The nanobody covered a mostly helical surface on its target, a coil containing protein from unclassified Caudoviricetes. Tryptophans, tyrosines and a valine offered nonpolar packing there, while a histidine, a glutamine and several basic side chains offered polar partners.

Target sequence: MGNLPRYHHKADREFIKTSVSKLPVHWRKQVIDAYSDKYKETLYSEPNENMRENRARHFANAWLRGYVKKYQERYLQKPANNG

Starting nanobody: QVQLQESGGGLVQPGGSLRLSCAASGSSISSNIMGWYRQAPGKQREQVATIASDGSTDYADSVKGRFTISRDNAKNTVYLQMNSLKPEDTAVYYCNADKVSDGDFDDGSWGQGTQVTVSS

Predicted structure:
Amino acid sequence: MGNLPRYHHKADREFIKTSVSKLPVHWRKQVIDAYSDKYKETLYSEPNENMRENRARHFANAWLRGYVKKYQERYLQKPANNG
Amino acid sequence: QVQLQESGGGLVQPGGSLRLSCAASGSSISSNIMGWYRQAPGKQREQVATIASDGSTDYADSVKGRFTISRDNAKNTVYLQMNSLKPEDTAVYYCNADKVSDGDFDDGSWGQGTQVTVSS
Repeated sequence: MGNLPRYHHKADREFIKTSVSKLPVHWRKQVIDAYSDKYKETLYSEPNENMRENRARHFANAWLRGYVKKYQERYLQKPANNG
Repeated sequence: QVQLQESGGGLVQPGGSLRLSCAASGSSISSNIMGWYRQAPGKQREQVATIASDGSTDYADSVKGRFTISRDNAKNTVYLQMNSLKPEDTAVYYCNADKVSDGDFDDGSWGQGTQVTVSS
């Protein structure tokens, strides 16, 4: 509940927990809820029943991976220099 | 998407105070994680303070007890009250808006920054 989105695939639980743990504690609930919404929206919008879970997993996991990378890059920006 | 404009920077003596404002336009920031970051010459950007959509705040250790982040969703604006300023607080301060629920992980918005200089 606290560390897992309402909508997710069981196989991705360790990935989700590890990814979310890289974020500030106060951000985690909002990020977990966003993951859940992205999984749910993809699952219910996919017309191919055989692809629903695969597409929902792919989209939500890629989004979370990118979000964590973007967060980490906020601290790695160096001053502009004329390279 | 959202456009951010910082203001309130300037020259102040050590021990002084400044209030920075970050006015947002184009969309509401009420669901965003908002933050203030700063960058001194030759240094990496560092997080100063963030405020989540539920009002929870986080501060860098170097500013705890001296700086306060707040938001006024009715004015679509975020503030940084800076008290007991020190020379090491000298930097360009940037506002960031993170709309976590967007479908694009590249879409953070940043202001252009406002200079804060603490010097006697």

Numbering is sequential along each chain and follows no antibody scheme. All structures were predicted, and effects on binding were computed from them rather than measured. Each variant made two replacements in the running best, initially the starting nanobody, and was compared with it.

## Variant 1: positions 101 and 106

The CDR3 replacements were serine 101 to threonine and aspartate 106 to glutamate. The serine's backbone had hydrogen-bonded to target Lys38, and the aspartate had grazed target Lys70. Predicted affinity was about the same, so neither was kept. The threonine only brushed target Gln30 and Ala34, and the longer glutamate got no better hold on Lys70.

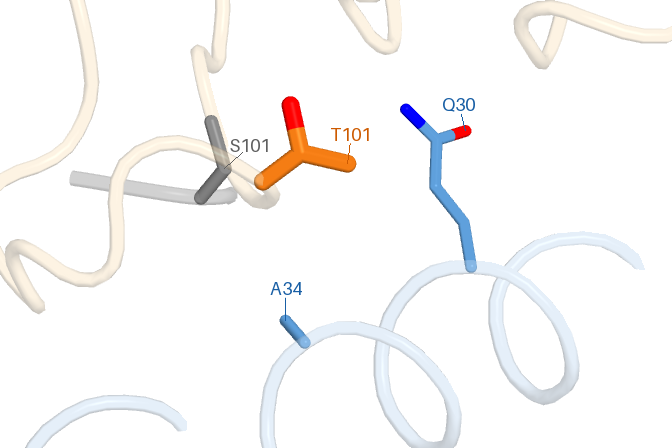
Serine 101 (gray) to threonine (orange), with target Gln30 and Ala34 (blue). Throughout, dashed lines are the polar contacts of just the one model drawn; the text goes by what most predictions agree on, which may be fewer bonds.

## Variant 2: positions 100 and 108

This variant changed valine 100 to glutamine and glycine 108 to aspartate. The valine had nestled among target Gln30, Val31, Trp63 and Tyr67, while the glycine had no steady partner. Predicted affinity was lower, and the binder could not be placed reliably. A polar amide may have suited that largely nonpolar patch poorly, though the aspartate could also have disturbed CDR3.

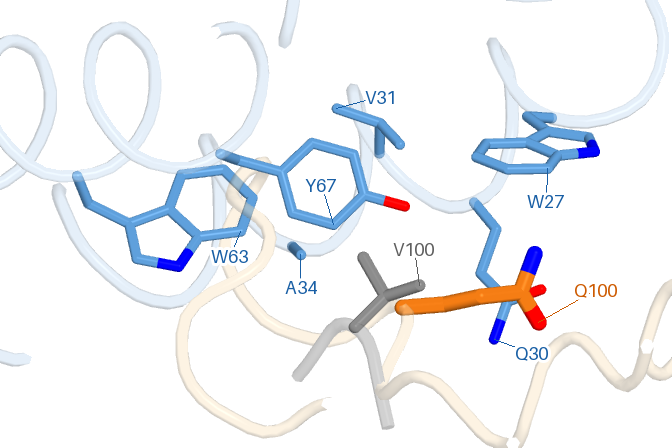
Valine 100 to glutamine, overlaid on the earlier pose, with target Gln30, Val31, Trp63 and Tyr67.

## Variant 3: positions 33 and 108

Isoleucine 33 to valine, in CDR1, accompanied glycine 108 to aspartate. The isoleucine had rested against target Trp27 and Gln30. Predicted affinity was far lower, with no dependable pose. Losing one carbon may have loosened the packing, but the recurring aspartate prevented a clean reading.

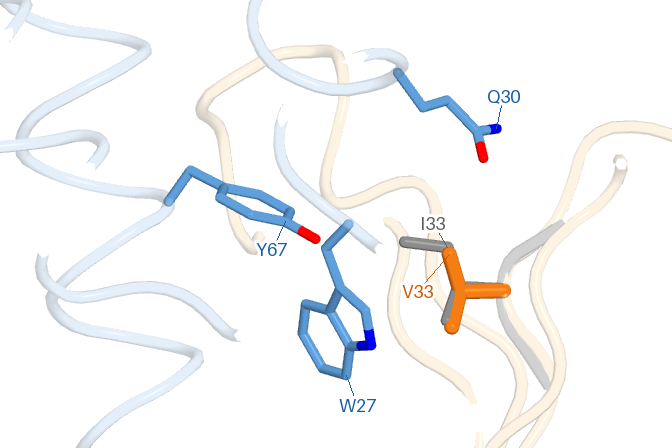
Isoleucine 33 to valine, overlaid on the earlier pose, with target Trp27, Gln30 and Tyr67.

## Variant 4: positions 101 and 103

Serine 101 to threonine was paired with glycine 103 to threonine. The serine's backbone had bonded to target Lys38, and the glycine had skimmed target Lys38 and Trp63. Predicted affinity was higher, making this the running best. Binder Thr101 kept the backbone bond, Thr103 lay against target Phe59, and binder Asp98 gained a salt bridge to target Lys70. The two branched side chains may have steadied CDR3.

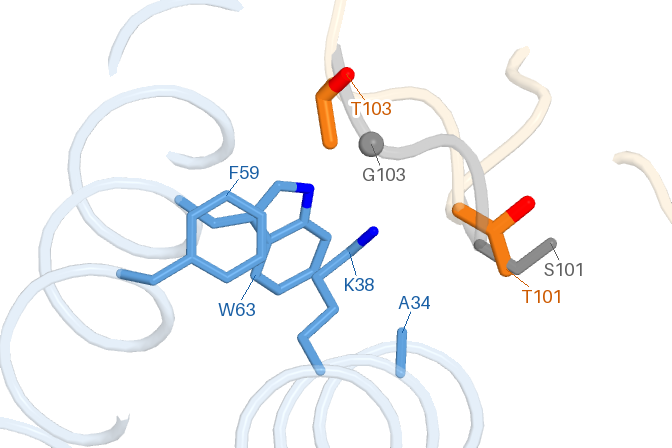
Serine 101 and glycine 103 to threonine, with target Ala34, Lys38, Phe59 and Trp63.

## Variant 5: positions 33 and 102

Next came isoleucine 33 to glutamate and aspartate 102 to leucine. The isoleucine had contacted target Trp27 and Gln30, and the aspartate's backbone had bonded to target Trp63. The pair gave far lower predicted affinity. The pose was uncertain, but putting a charge against the target's Trp27 was a plausible cost.

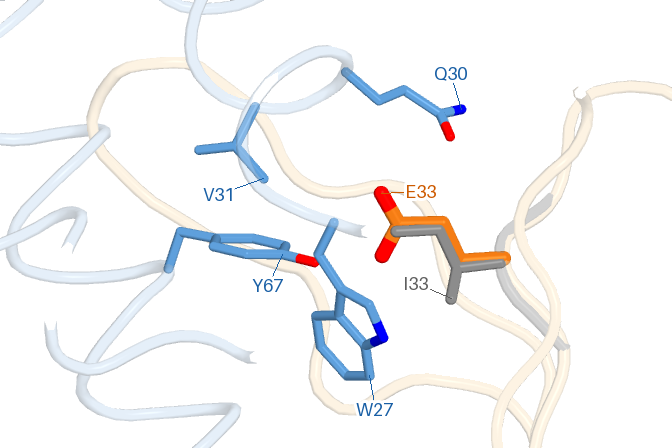
Isoleucine 33 to glutamate, overlaid on the earlier pose, with target Trp27 and Gln30.

## Variant 6: positions 33 and 105

Isoleucine 33 to methionine and phenylalanine 105 to serine altered two packing residues. The first had met target Trp27 and Gln30, and the second had covered target Trp63, Gly66, Tyr67 and Lys70. Predicted affinity came out far lower, and no reliable arrangement emerged. Either methionine's flexibility or the missing ring could have been responsible.

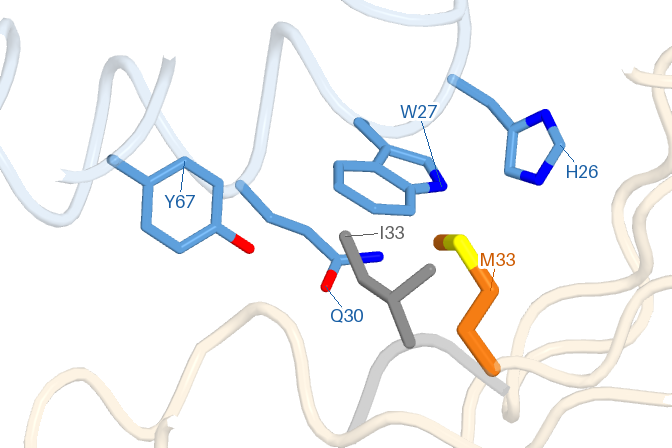
Isoleucine 33 to methionine, with target His26, Trp27, Gln30 and Tyr67.

## Variant 7: positions 57 and 58

In CDR2, threonine 57 to alanine joined aspartate 58 to glycine. Both old residues had met target His26, the threonine through a backbone hydrogen bond and the aspartate by packing. Predicted affinity was far higher, and this became the running best.

The backbone bond to His26 now came from binder Gly58, and binder Thr50 gained backbone and side-chain bonds to the same histidine. Binder Tyr37 lost a bond to target Arg74. The smaller residues probably let CDR2 settle closer around His26, although neither replacement was tested alone.

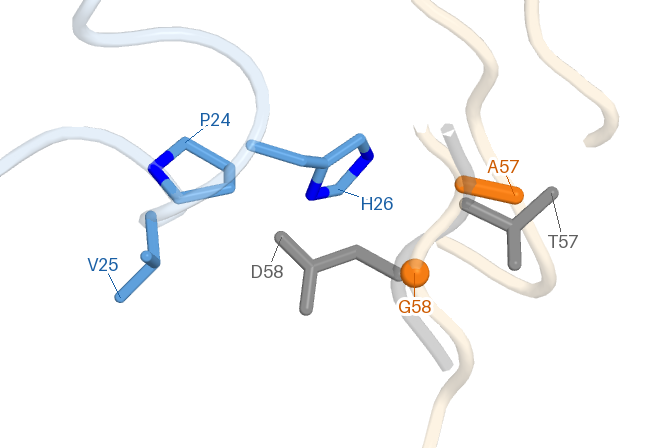
Threonine 57 to alanine and aspartate 58 to glycine, with target Pro24, Val25 and His26.

## Variant 8: positions 53 and 56

The replacements were serine 53 to aspartate and serine 56 to asparagine. The former serine had bonded to target Gln30 through backbone and side chain, and the latter had grazed target His26. Predicted affinity was lower. The aspartate kept both bonds and the asparagine stayed peripheral, so local contacts did not explain the result. Farther away, binder Arg45 lost its bond to the backbone of target Arg74.

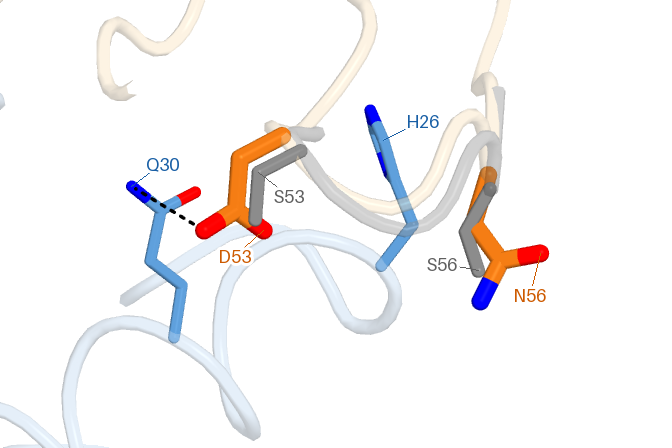
Serine 53 to aspartate and serine 56 to asparagine, with target His26 and Gln30.

## Variant 9: positions 58 and 107

Glycine 58 to arginine came with aspartate 107 to asparagine. The glycine's backbone had bonded to target His26, and the aspartate, in CDR3, had formed a salt bridge with target Arg74. A far lower predicted affinity followed, without a trustworthy pose. Arginine may have crowded His26, and neutral asparagine could not have preserved the charge pairing.

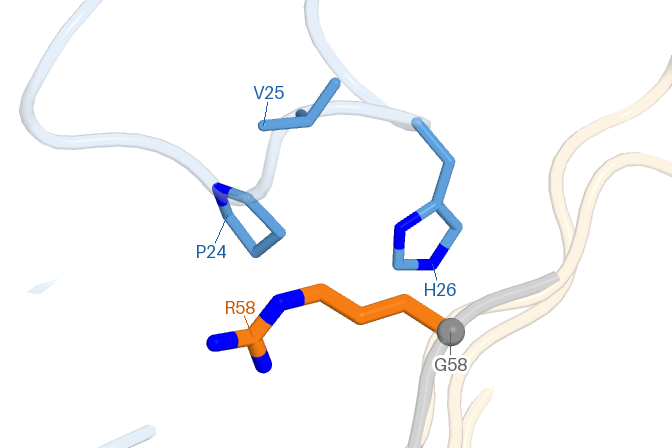
Glycine 58 to arginine, overlaid on the earlier pose, with target Pro24, Val25 and His26.

## Variant 10: positions 54 and 100

This variant combined aspartate 54 to glutamate with valine 100 to isoleucine. The aspartate had brushed target Lys29, and the valine had sat among target Gln30, Val31, Trp63 and Tyr67. Predicted affinity was lower. The glutamate found no stable partner, while the isoleucine kept the valine's contacts and added target Ala34. The extra bulk may have fitted less comfortably, but the contacts showed no clear cause.

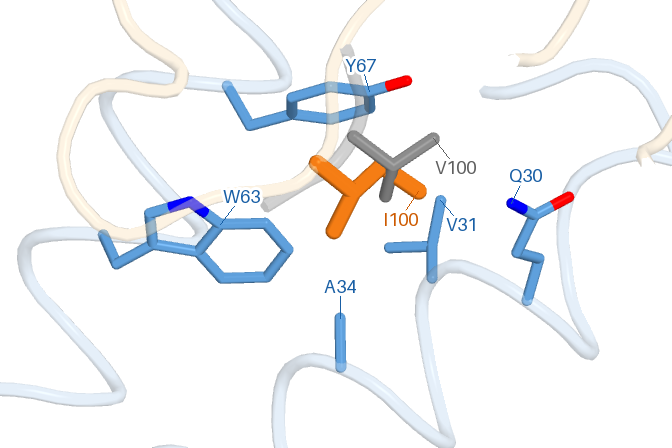
Valine 100 to isoleucine, with target Gln30, Val31, Ala34, Trp63 and Tyr67.

## Variant 11: positions 33 and 53

Isoleucine 33 to glutamine and serine 53 to glycine changed two partners of target Gln30, the isoleucine also having touched target Trp27. Predicted affinity was far lower. The binder shifted, bringing the glutamine against target His26 and the framework against target Leu76. The glycine made no steady contact, and binder Ser31 lost its bond to Gln30. Removing both packing and hydrogen bonding around Gln30 probably released this part of the interface.

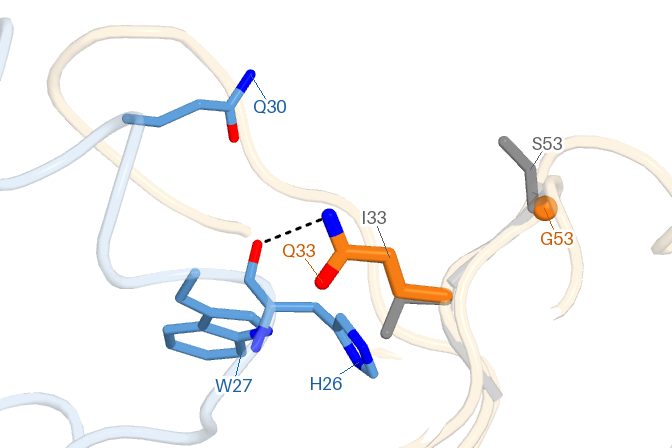
Isoleucine 33 to glutamine and serine 53 to glycine, the old binder overlaid on the new pose, with target His26, Trp27 and Gln30.

## Variant 12: positions 53 and 101

Serine 53 to isoleucine was made alongside threonine 101 to tyrosine. The old residues had hydrogen-bonded to target Gln30 and Lys38, respectively. The result was far lower predicted affinity. Both backbone bonds survived and the tyrosine reached target Ala34 and Asp37, but the serine's side-chain bond was gone. Binder Asp98 and Asp102 also lost their respective links to target Lys70 and Trp63, suggesting that the large ring displaced CDR3.

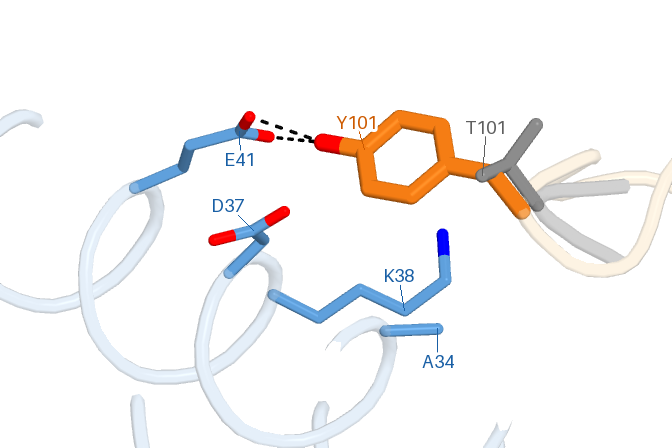
Threonine 101 to tyrosine, with target Ala34, Asp37, Lys38 and Glu41.

## Variant 13: positions 98 and 102

In CDR3, aspartate 98 to arginine accompanied aspartate 102 to phenylalanine. The first aspartate had bonded to target Tyr67 and Tyr75 and paired with target Lys70, and the second's backbone had bonded to target Trp63. Predicted affinity was lower. In a shifted pose, the arginine met target Trp27, Gln30 and Tyr67, the phenylalanine met target Ala34, and binder Ile33 left its usual partners. Charge reversal beside Lys70 may have driven the move.

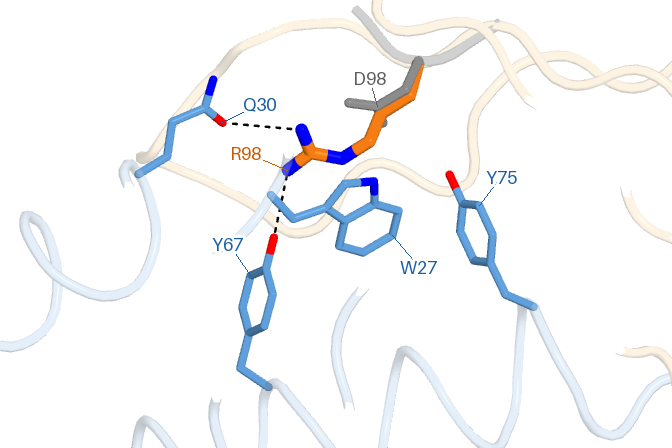
Aspartate 98 to arginine, the old binder overlaid on the new pose, with target Trp27, Gln30, Tyr67 and Tyr75.

## Variant 14: positions 50 and 51

The CDR2 replacements were threonine 50 to lysine and isoleucine 51 to leucine. The threonine had hydrogen-bonded to target His26 and Trp27, whereas the isoleucine had scarcely reached His26. Predicted affinity was far lower, and the binder's placement was unresolved. A long, charged lysine probably could not reproduce threonine's close-range bonds.

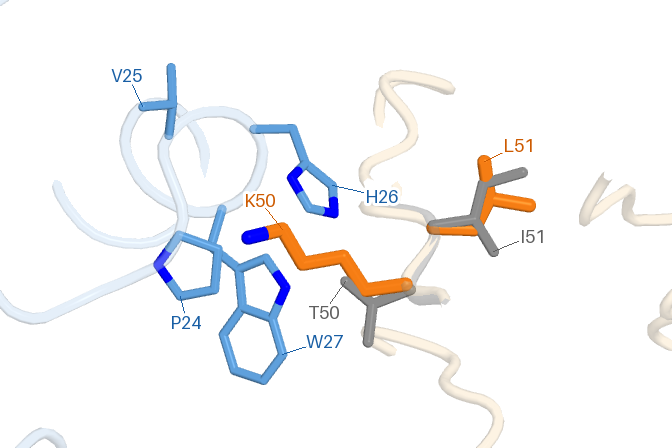
Threonine 50 to lysine and isoleucine 51 to leucine, overlaid on the earlier pose, with target His26 and Trp27.

## Variant 15: positions 103 and 105

Threonine 103 to glutamine was combined with phenylalanine 105 to serine. By now the threonine only skimmed target Lys38, Phe59 and Trp63, while the phenylalanine covered target Trp63, Gly66, Tyr67 and Lys70. Predicted affinity was essentially unchanged, and the running best stood. The glutamine leaned on Trp63 and the serine's backbone bonded to target Arg74, perhaps offsetting the lost ring. This tolerance hinted that the methionine had been the greater problem in variant 6.

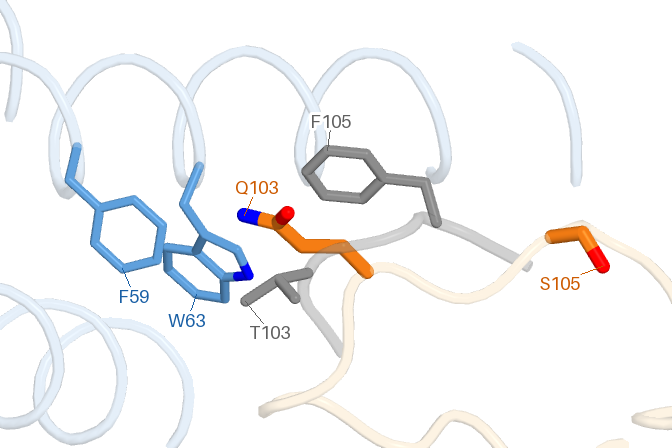
Threonine 103 to glutamine and phenylalanine 105 to serine, the old binder overlaid on the new pose, with target Phe59 and Trp63.

## Variant 16: positions 56 and 99

Serine 56 to glycine and lysine 99 to threonine replaced residues that had lightly touched target His26 and Lys70, respectively. Predicted affinity was lower. The glycine remained marginal and the threonine's backbone bonded to Lys70, but binder Asp102 lost its bond to target Trp63. That bond had also disappeared in variant 15, so its loss was an incomplete explanation.

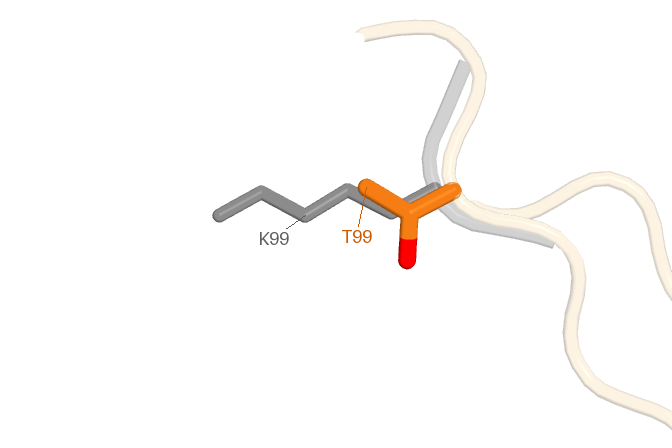
Lysine 99 to threonine, with no target residue near enough to draw.

## The resulting design

Variant 7 was the overall best, with far higher predicted affinity than the start and a confidently modelled interface. It carried threonine 57 to alanine, aspartate 58 to glycine, serine 101 to threonine and glycine 103 to threonine.

Final nanobody: QVQLQESGGGLVQPGGSLRLSCAASGSSISSNIMGWYRQAPGKQREQVATIASDGSAGYADSVKGRFTISRDNAKNTVYLQMNSLKPEDTAVYYCNADKVTDTDFDDGSWGQGTQVTVSS

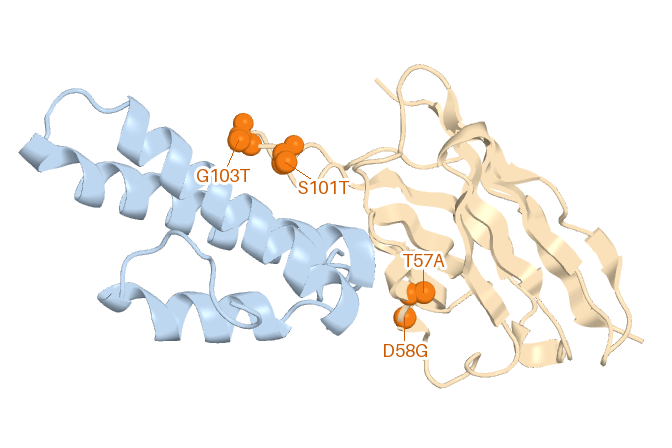
The final complex, with the target pale blue, the binder pale orange and side chains that differ from the start as orange spheres.

Because replacements came in pairs, preferences at single positions remained inferences. Around target His26, Trp27 and Gln30, the predictions favored a binder with nonpolar Ile33, short hydroxyl-bearing Thr50 and Ser53, and small residues at 57 and 58. In CDR3 they favored compact Val100, threonines at 101 and 103, and acidic Asp98 and Asp107 facing target Lys70 and Arg74. The binder's framework residues Tyr37, Arg45 and Trp110 completed the interface around target Arg74 and Tyr75.

The predictions favored leaving binder Ile33 alone and avoiding positive charge at 50, 58 and 98, larger or polar side chains at 100, a bulky ring at 101, and aspartate at 108.